Fitting a nanobody to the toxin RelE

A protein surface that mixes charged and nonpolar side chains poses a double problem. A partner must cover the nonpolar groups closely, yet compensate any charge that it takes away from water. The target here, the addiction module toxin RelE from Alphaproteobacteria, presented such a surface along its strands and adjoining loops. No binder described here was made or assayed, and all structures and outcomes were computed.

Target sequence: MPWRVRFEERAKKDMKRIGSVDRERIARFIRDRIVNRSDPREIGEALAGPFSGYWKYRIGDYRIIAAIEDEVVTVVVVRIGNRREVYR

Starting nanobody: QVQLVESGGGLVQAGGSLRLACIASGRTFSLYSMAWFRQAPGKEREFVAAIRVPFGTTYYGESVKGRFTISRDNAKNTVYLQMNRLKPEDTAVYFCAARSRYSSRIEPSSSYDFWGQGTQVTVSS

Residues were numbered sequentially along each chain, not by an antibody convention. Every substitution was in the binder, and each step was compared with the reference, the best design up to that point. The starting nanobody, the first reference, had no reliably predicted binding mode.

Step 1 introduced Ser103→Lys and Ser104→Phe in CDR3, and scored far above the reference. A defined complex appeared, with Phe104 against target Arg6, Glu8 and Val76 and its backbone hydrogen-bonded to target Glu69, which Lys103 only grazed. The ring probably covered nonpolar surface that serine could not, while lysine suited the acidic surroundings, although their contributions were not separated. Both were carried forward.

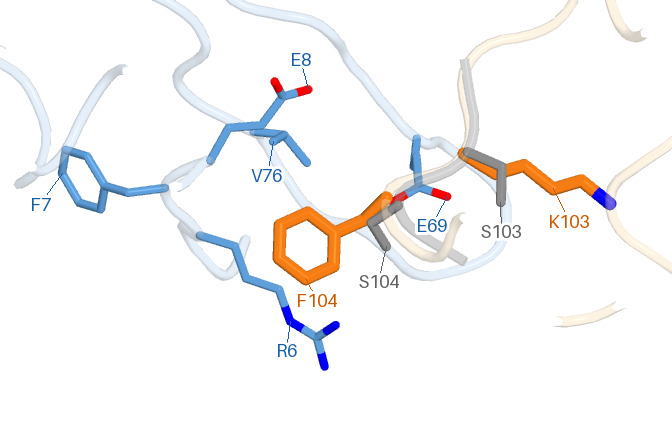
Ser103→Lys and Ser104→Phe near target Arg6, Glu8, Glu69 and Val76, with old side chains gray, new ones orange and target residues blue. Only one of the repeated predictions is pictured each time, with dashes for its possible hydrogen bonds; some don't hold up in repeat predictions, and the text doesn't count them.

Step 2 combined Arg52→Leu and Phe55→Tyr in CDR2 with Tyr102→His and Phe104→Ile in CDR3. The predicted effect was strongly negative, and no dependable complex remained. Arg52 had formed a salt bridge with target Glu8, impossible for leucine, and Tyr102 had hydrogen-bonded to the same carboxylate. Phe55 had rested on target Phe51, Val78, Arg79, Tyr87 and Arg88. With so much altered, no single cause could be assigned.

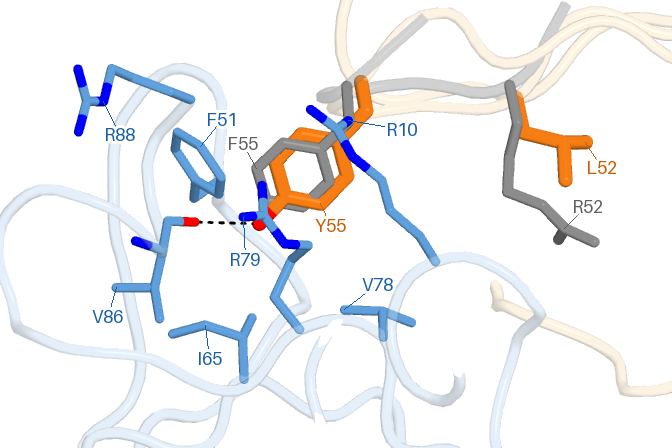
Arg52→Leu and Phe55→Tyr with target Arg10, Phe51, Val78 and Arg79.

Step 3, Tyr59→Pro in CDR2 with Phe104→Tyr, scored far below the reference. The binding mode became uncertain, although Tyr59 had only brushed target Glu8. Proline may have distorted the backbone, or the added hydroxyl at 104 may have fitted poorly beside target Arg6 and Val76.

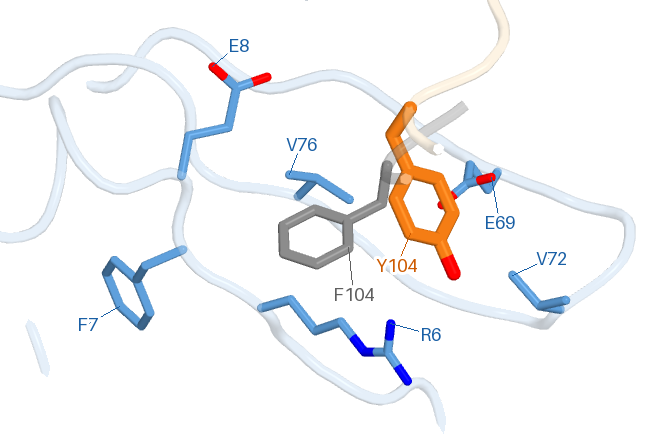
Phe104→Tyr, laid onto the reference pose, near target Arg6, Glu8 and Val76.

Step 4, Ser30→Leu and Ser33→Gly in CDR1, was computed to be favorable. Neither position held a steady target contact before or after. Binder Tyr32, however, now lay against target Gly53 and Tyr54 and hydrogen-bonded to the Gly53 backbone, while binder Leu31 left target Pro50 and binder Tyr102 left target Glu69. The gain may therefore have come from repositioning the loop. This design became the reference.

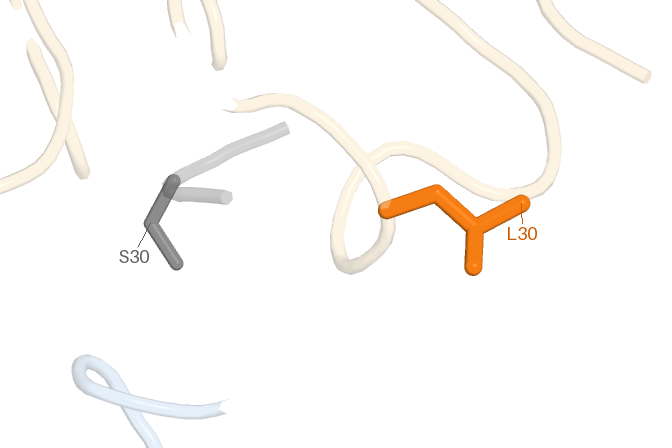
Ser30→Leu, with the old binder laid onto the new pose and no target residue near enough to draw.

In step 5, Val53→Trp, Phe55→Gly, Lys103→Ser and Phe104→Ser had a large negative predicted effect, leaving no trustworthy pose. In the reference, the Val53 backbone had bonded to target Tyr54, Lys103 had paired with target Glu71, and Phe55 had covered a patch including target Phe51, Ile65 and Val78. Removing two rings and a charge plausibly stripped away too much of the interface.

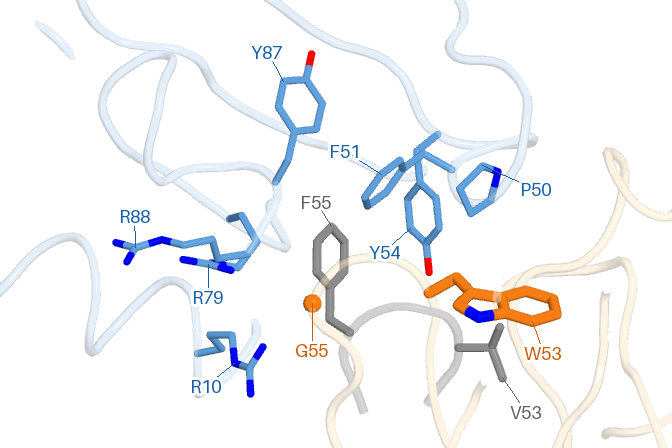
Val53→Trp and Phe55→Gly near target Pro50, Phe51, Tyr54 and Tyr87.

Step 6 brought Pro54→Phe, Phe55→Gln, Tyr102→Val and Phe104→Leu, and scored far below the reference. The complex could no longer be placed reliably. Pro54 had nestled against target Pro50, Phe51 and Tyr54, where phenylalanine may have been too bulky. The other substitutions removed three interface rings, along with the hydroxyl that bonded to target Glu8.

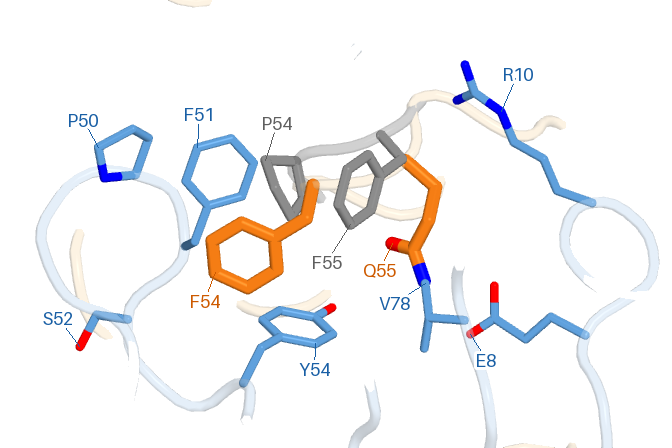
Pro54→Phe and Phe55→Gln, laid onto the reference pose, near target Pro50, Phe51 and Tyr54.

The substitutions of step 7, Arg52→Asn, Val53→Phe, Phe55→Glu and Tyr102→Phe, were computed to be highly unfavorable. Again the pose was unresolved. Neither asparagine nor phenylalanine could reproduce the salt bridge and hydroxyl bond to target Glu8, and glutamate at 55 would have brought a charge to a largely nonpolar patch. Any of these could have contributed.

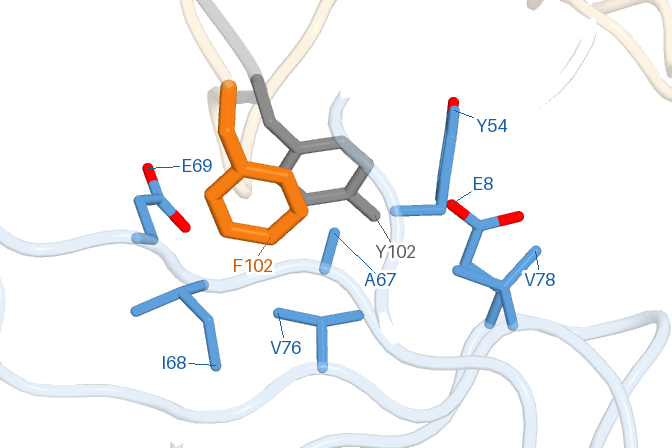
Tyr102→Phe, laid onto the reference pose, near target Glu8, Ala67 and Val76.

Step 8 tried Arg52→Gly, Thr57→Ala, Arg101→Gln and Phe104→Leu, which together scored far below the reference and gave no credible complex. Thr57 had merely skimmed target Arg10, but the two arginines had formed salt bridges, Arg52 with target Glu8 and Arg101 with target Glu71. Losing both charges while shrinking residue 104 offered a likely explanation.

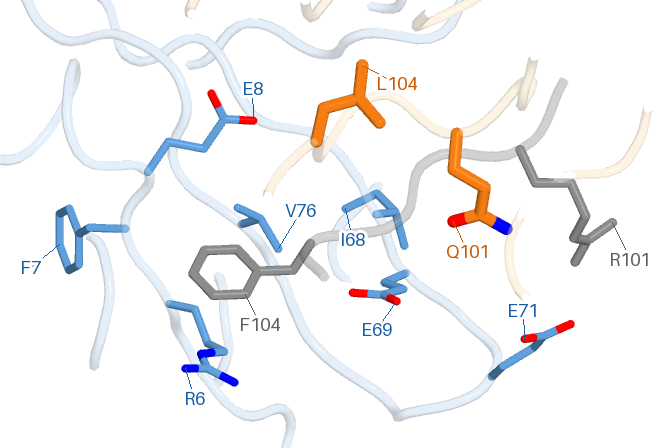
Arg101→Gln and Phe104→Leu, laid onto the reference pose, near target Arg6, Glu71 and Val76.

For step 9, Phe29→Lys and Leu30→Ile in CDR1, Pro54→Val in CDR2 and Arg99→Asn in CDR3, the predicted effect was positive. Ile30 reached target Ser52 and Gly53, and Val54 kept target Phe51 and Tyr54 while releasing Pro50. Binder Phe55 gained contact with target Tyr54, and binder Phe104 with target Phe7, although the backbone bond from binder Val53 disappeared. Positions 29 and 99 remained without steady contacts. Better overall packing seemed the likely benefit, and all four substitutions entered the reference.

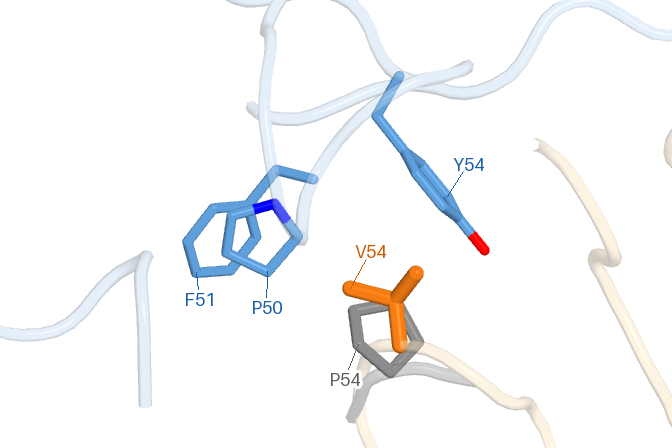
Pro54→Val beside target Pro50, Phe51 and Tyr54.

Step 10, Phe55→Gly with Phe104→Ser, was computed to be very unfavorable, and the binding mode was lost. Phe55 had spanned target Phe51, Tyr54, Ile65, Val78, Arg79 and Tyr87, while Phe104 had covered target Arg6, Phe7, Glu8 and Val76. Since no charge changed, the result pointed to the importance of this packing.

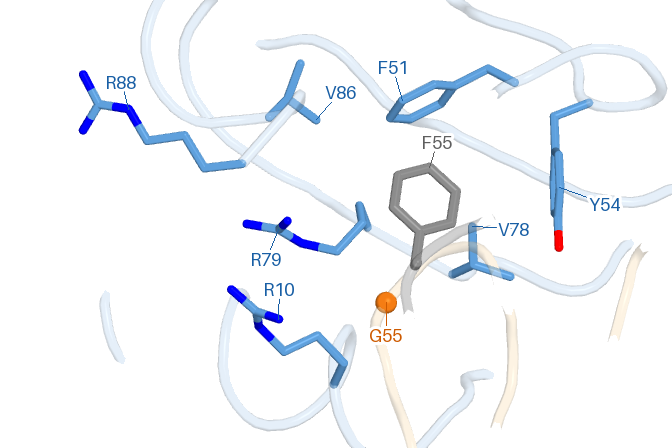
Phe55→Gly near target Phe51, Tyr54, Val78 and Arg79.

Step 11, Tyr59→Arg with Phe104→Tyr, scored about level with the reference and was not adopted. Arg59 made no lasting contact. Tyr104 retained most of the ring's packing and the backbone bond to target Glu69, and it hydrogen-bonded to the backbone of target Phe7. This suggested that proline had been the difficulty in step 3, although the reference had since changed.

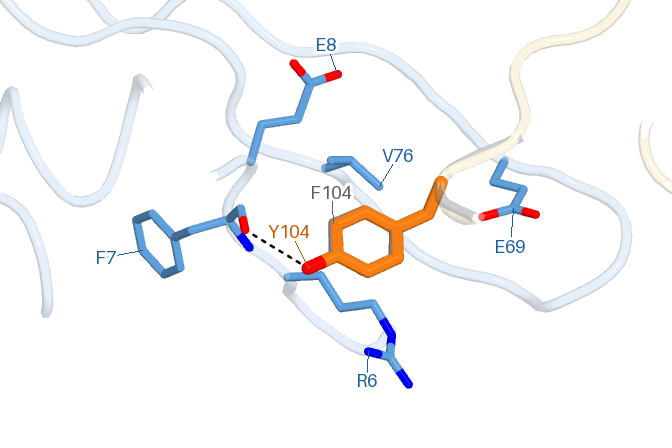
Phe104→Tyr among target Arg6, Phe7, Glu8, Glu69 and Val76.

The predicted effect of step 12, Tyr32→Leu and Tyr59→Gly, was roughly neutral, so the reference stood. Leucine lost the bond to target Gly53 and touched that loop only lightly, and Gly59 had no steady partner. Binder Ile30 also left the loop and binder Phe104 left target Phe7, but binder Tyr102 gained packing on target Glu8 and Tyr54. The CDR1 contacts thus appeared replaceable.

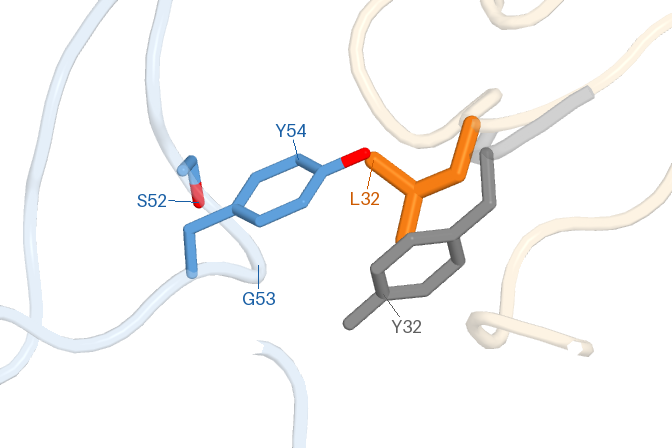
Tyr32→Leu beside target Ser52, Gly53 and Tyr54.

Step 13 joined Tyr59→Met, Arg101→Lys, Tyr102→Arg and Phe104→Ile, and scored far below the reference, with no settled pose. Lysine preserved the charge that had faced target Glu71. Arginine at 102, however, replaced a ring that had lain on nonpolar target Ala67 and Val76, and isoleucine removed the neighboring ring, so poorer packing was a reasonable suspect.

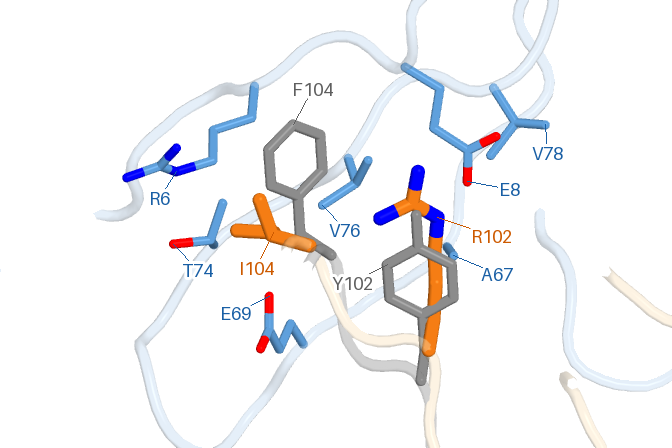
Tyr102→Arg and Phe104→Ile, laid onto the reference pose, near target Glu8, Ala67 and Val76.

In step 14, Gly33→Ser, Arg52→Lys, Lys103→Ser and Phe104→Ser were computed to be strongly unfavorable. A defined complex persisted, with Lys52 maintaining the salt bridge to target Glu8. Ser103 lost the bridge to target Glu71, and Ser104 exchanged ring packing for hydrogen bonds to target Arg6 and Glu69. Ser33 made no steady contact, while binder Ile30 left its target loop. The new polar bonds apparently could not repay these losses.

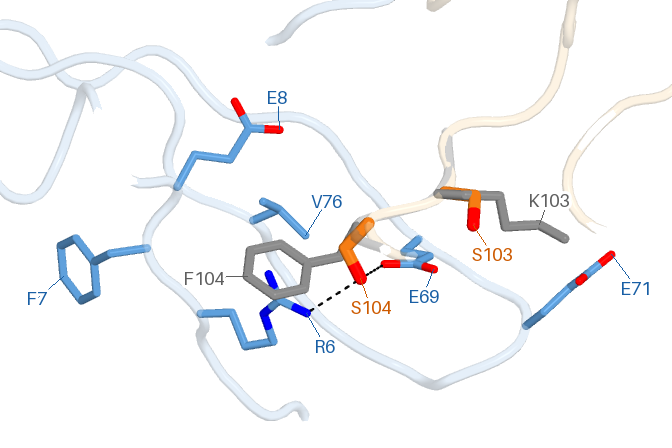
Lys103→Ser and Phe104→Ser near target Arg6, Glu69, Glu71 and Val76.

Step 15, Val54→Leu with Phe55→Gly, scored below the reference. Leu54 kept valine's partners, target Phe51 and Tyr54, whereas Gly55 gave up all the ring's packing and the backbone bond to target Arg10. The missing ring was the probable cause. The complex survived, unlike in step 10, perhaps because binder Phe104 remained.

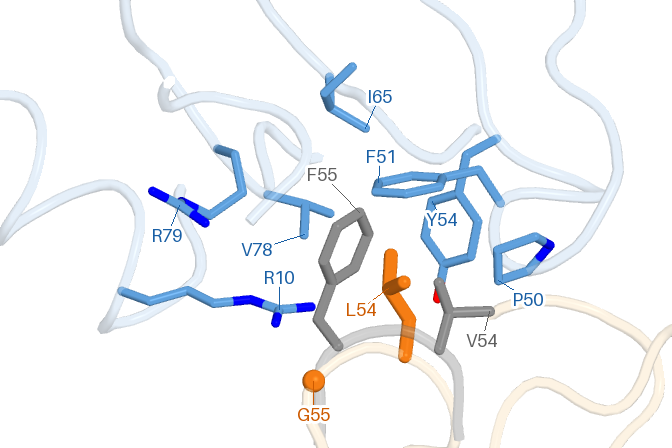
Val54→Leu and Phe55→Gly near target Arg10, Phe51, Tyr54 and Val78.

Step 16 comprised Arg52→Tyr, Val54→Arg, Phe55→Ile and Phe104→His, and its predicted effect was sharply negative. No reliable arrangement emerged. The substitutions removed the charge facing target Glu8, put one where valine had met target Phe51 and Tyr54, and reduced both phenylalanines to smaller groups. Their separate costs could not be told apart.

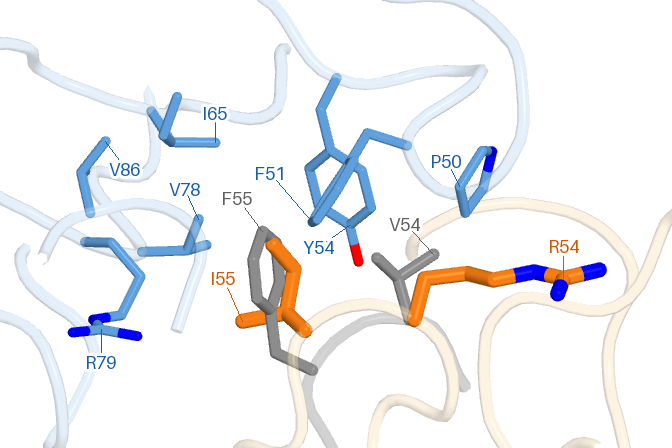
Val54→Arg and Phe55→Ile near target Phe51, Tyr54, Ile65 and Val78.

Step 17, Arg101→Asn with Lys103→Tyr, scored far below the reference and left the pose undetermined. Both original side chains had formed salt bridges with target Glu71, and both replacements were neutral. Because the interface phenylalanines were retained, the result suggested that they could not hold the complex without positive charge here.

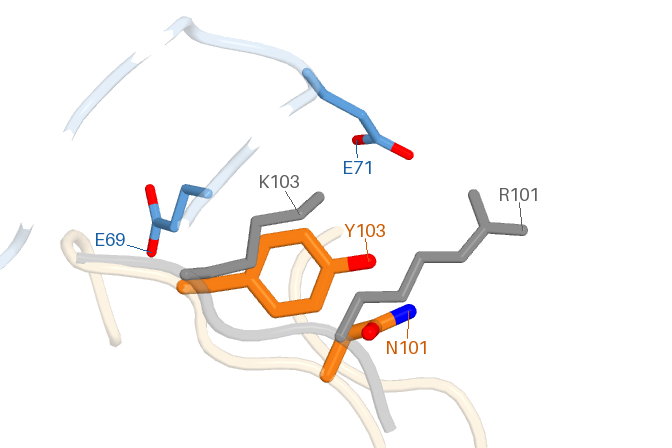
Arg101→Asn and Lys103→Tyr near target Glu69 and Glu71.

The best design overall was that of step 9, which scored far above the start and had a confidently predicted interface. It carried Phe29→Lys, Ser30→Ile, Ser33→Gly, Pro54→Val, Arg99→Asn, Ser103→Lys and Ser104→Phe.

Final nanobody: QVQLVESGGGLVQAGGSLRLACIASGRTKILYGMAWFRQAPGKEREFVAAIRVVFGTTYYGESVKGRFTISRDNAKNTVYLQMNRLKPEDTAVYFCAANSRYKFRIEPSSSYDFWGQGTQVTVSS

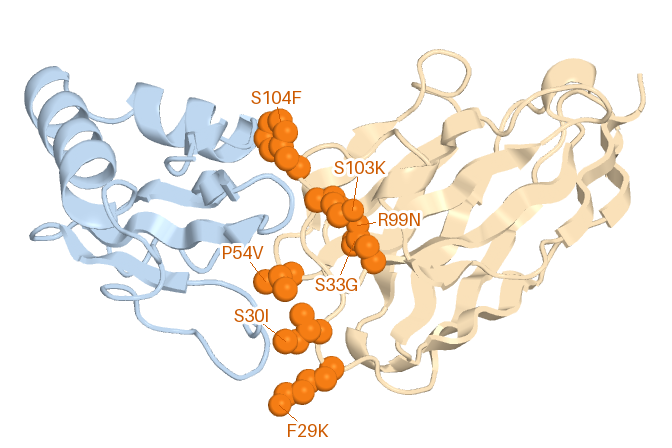
The final complex, with the target pale blue, the binder pale orange and side chains that differ from the start as orange spheres.

The predictions favored two aromatic anchors in the binder: phenylalanine at 55, over the patch around target Phe51, Ile65 and Val78, and phenylalanine or tyrosine at 104, against target Arg6, Glu8 and Val76. They also favored positive charge at binder 101 and 103, facing target Glu71, and at binder 52, facing target Glu8. The leading designs all kept Tyr102, whose hydroxyl served Glu8 while its ring covered target Ala67 and Val76. A compact nonpolar residue suited binder position 54, whereas positions 32 and 59 were more forgiving. The changes to avoid, although seen only in combination, were shrinking the anchors or replacing their rings with polar groups, neutralizing the charges opposite the target glutamates, and probably placing proline at binder position 59.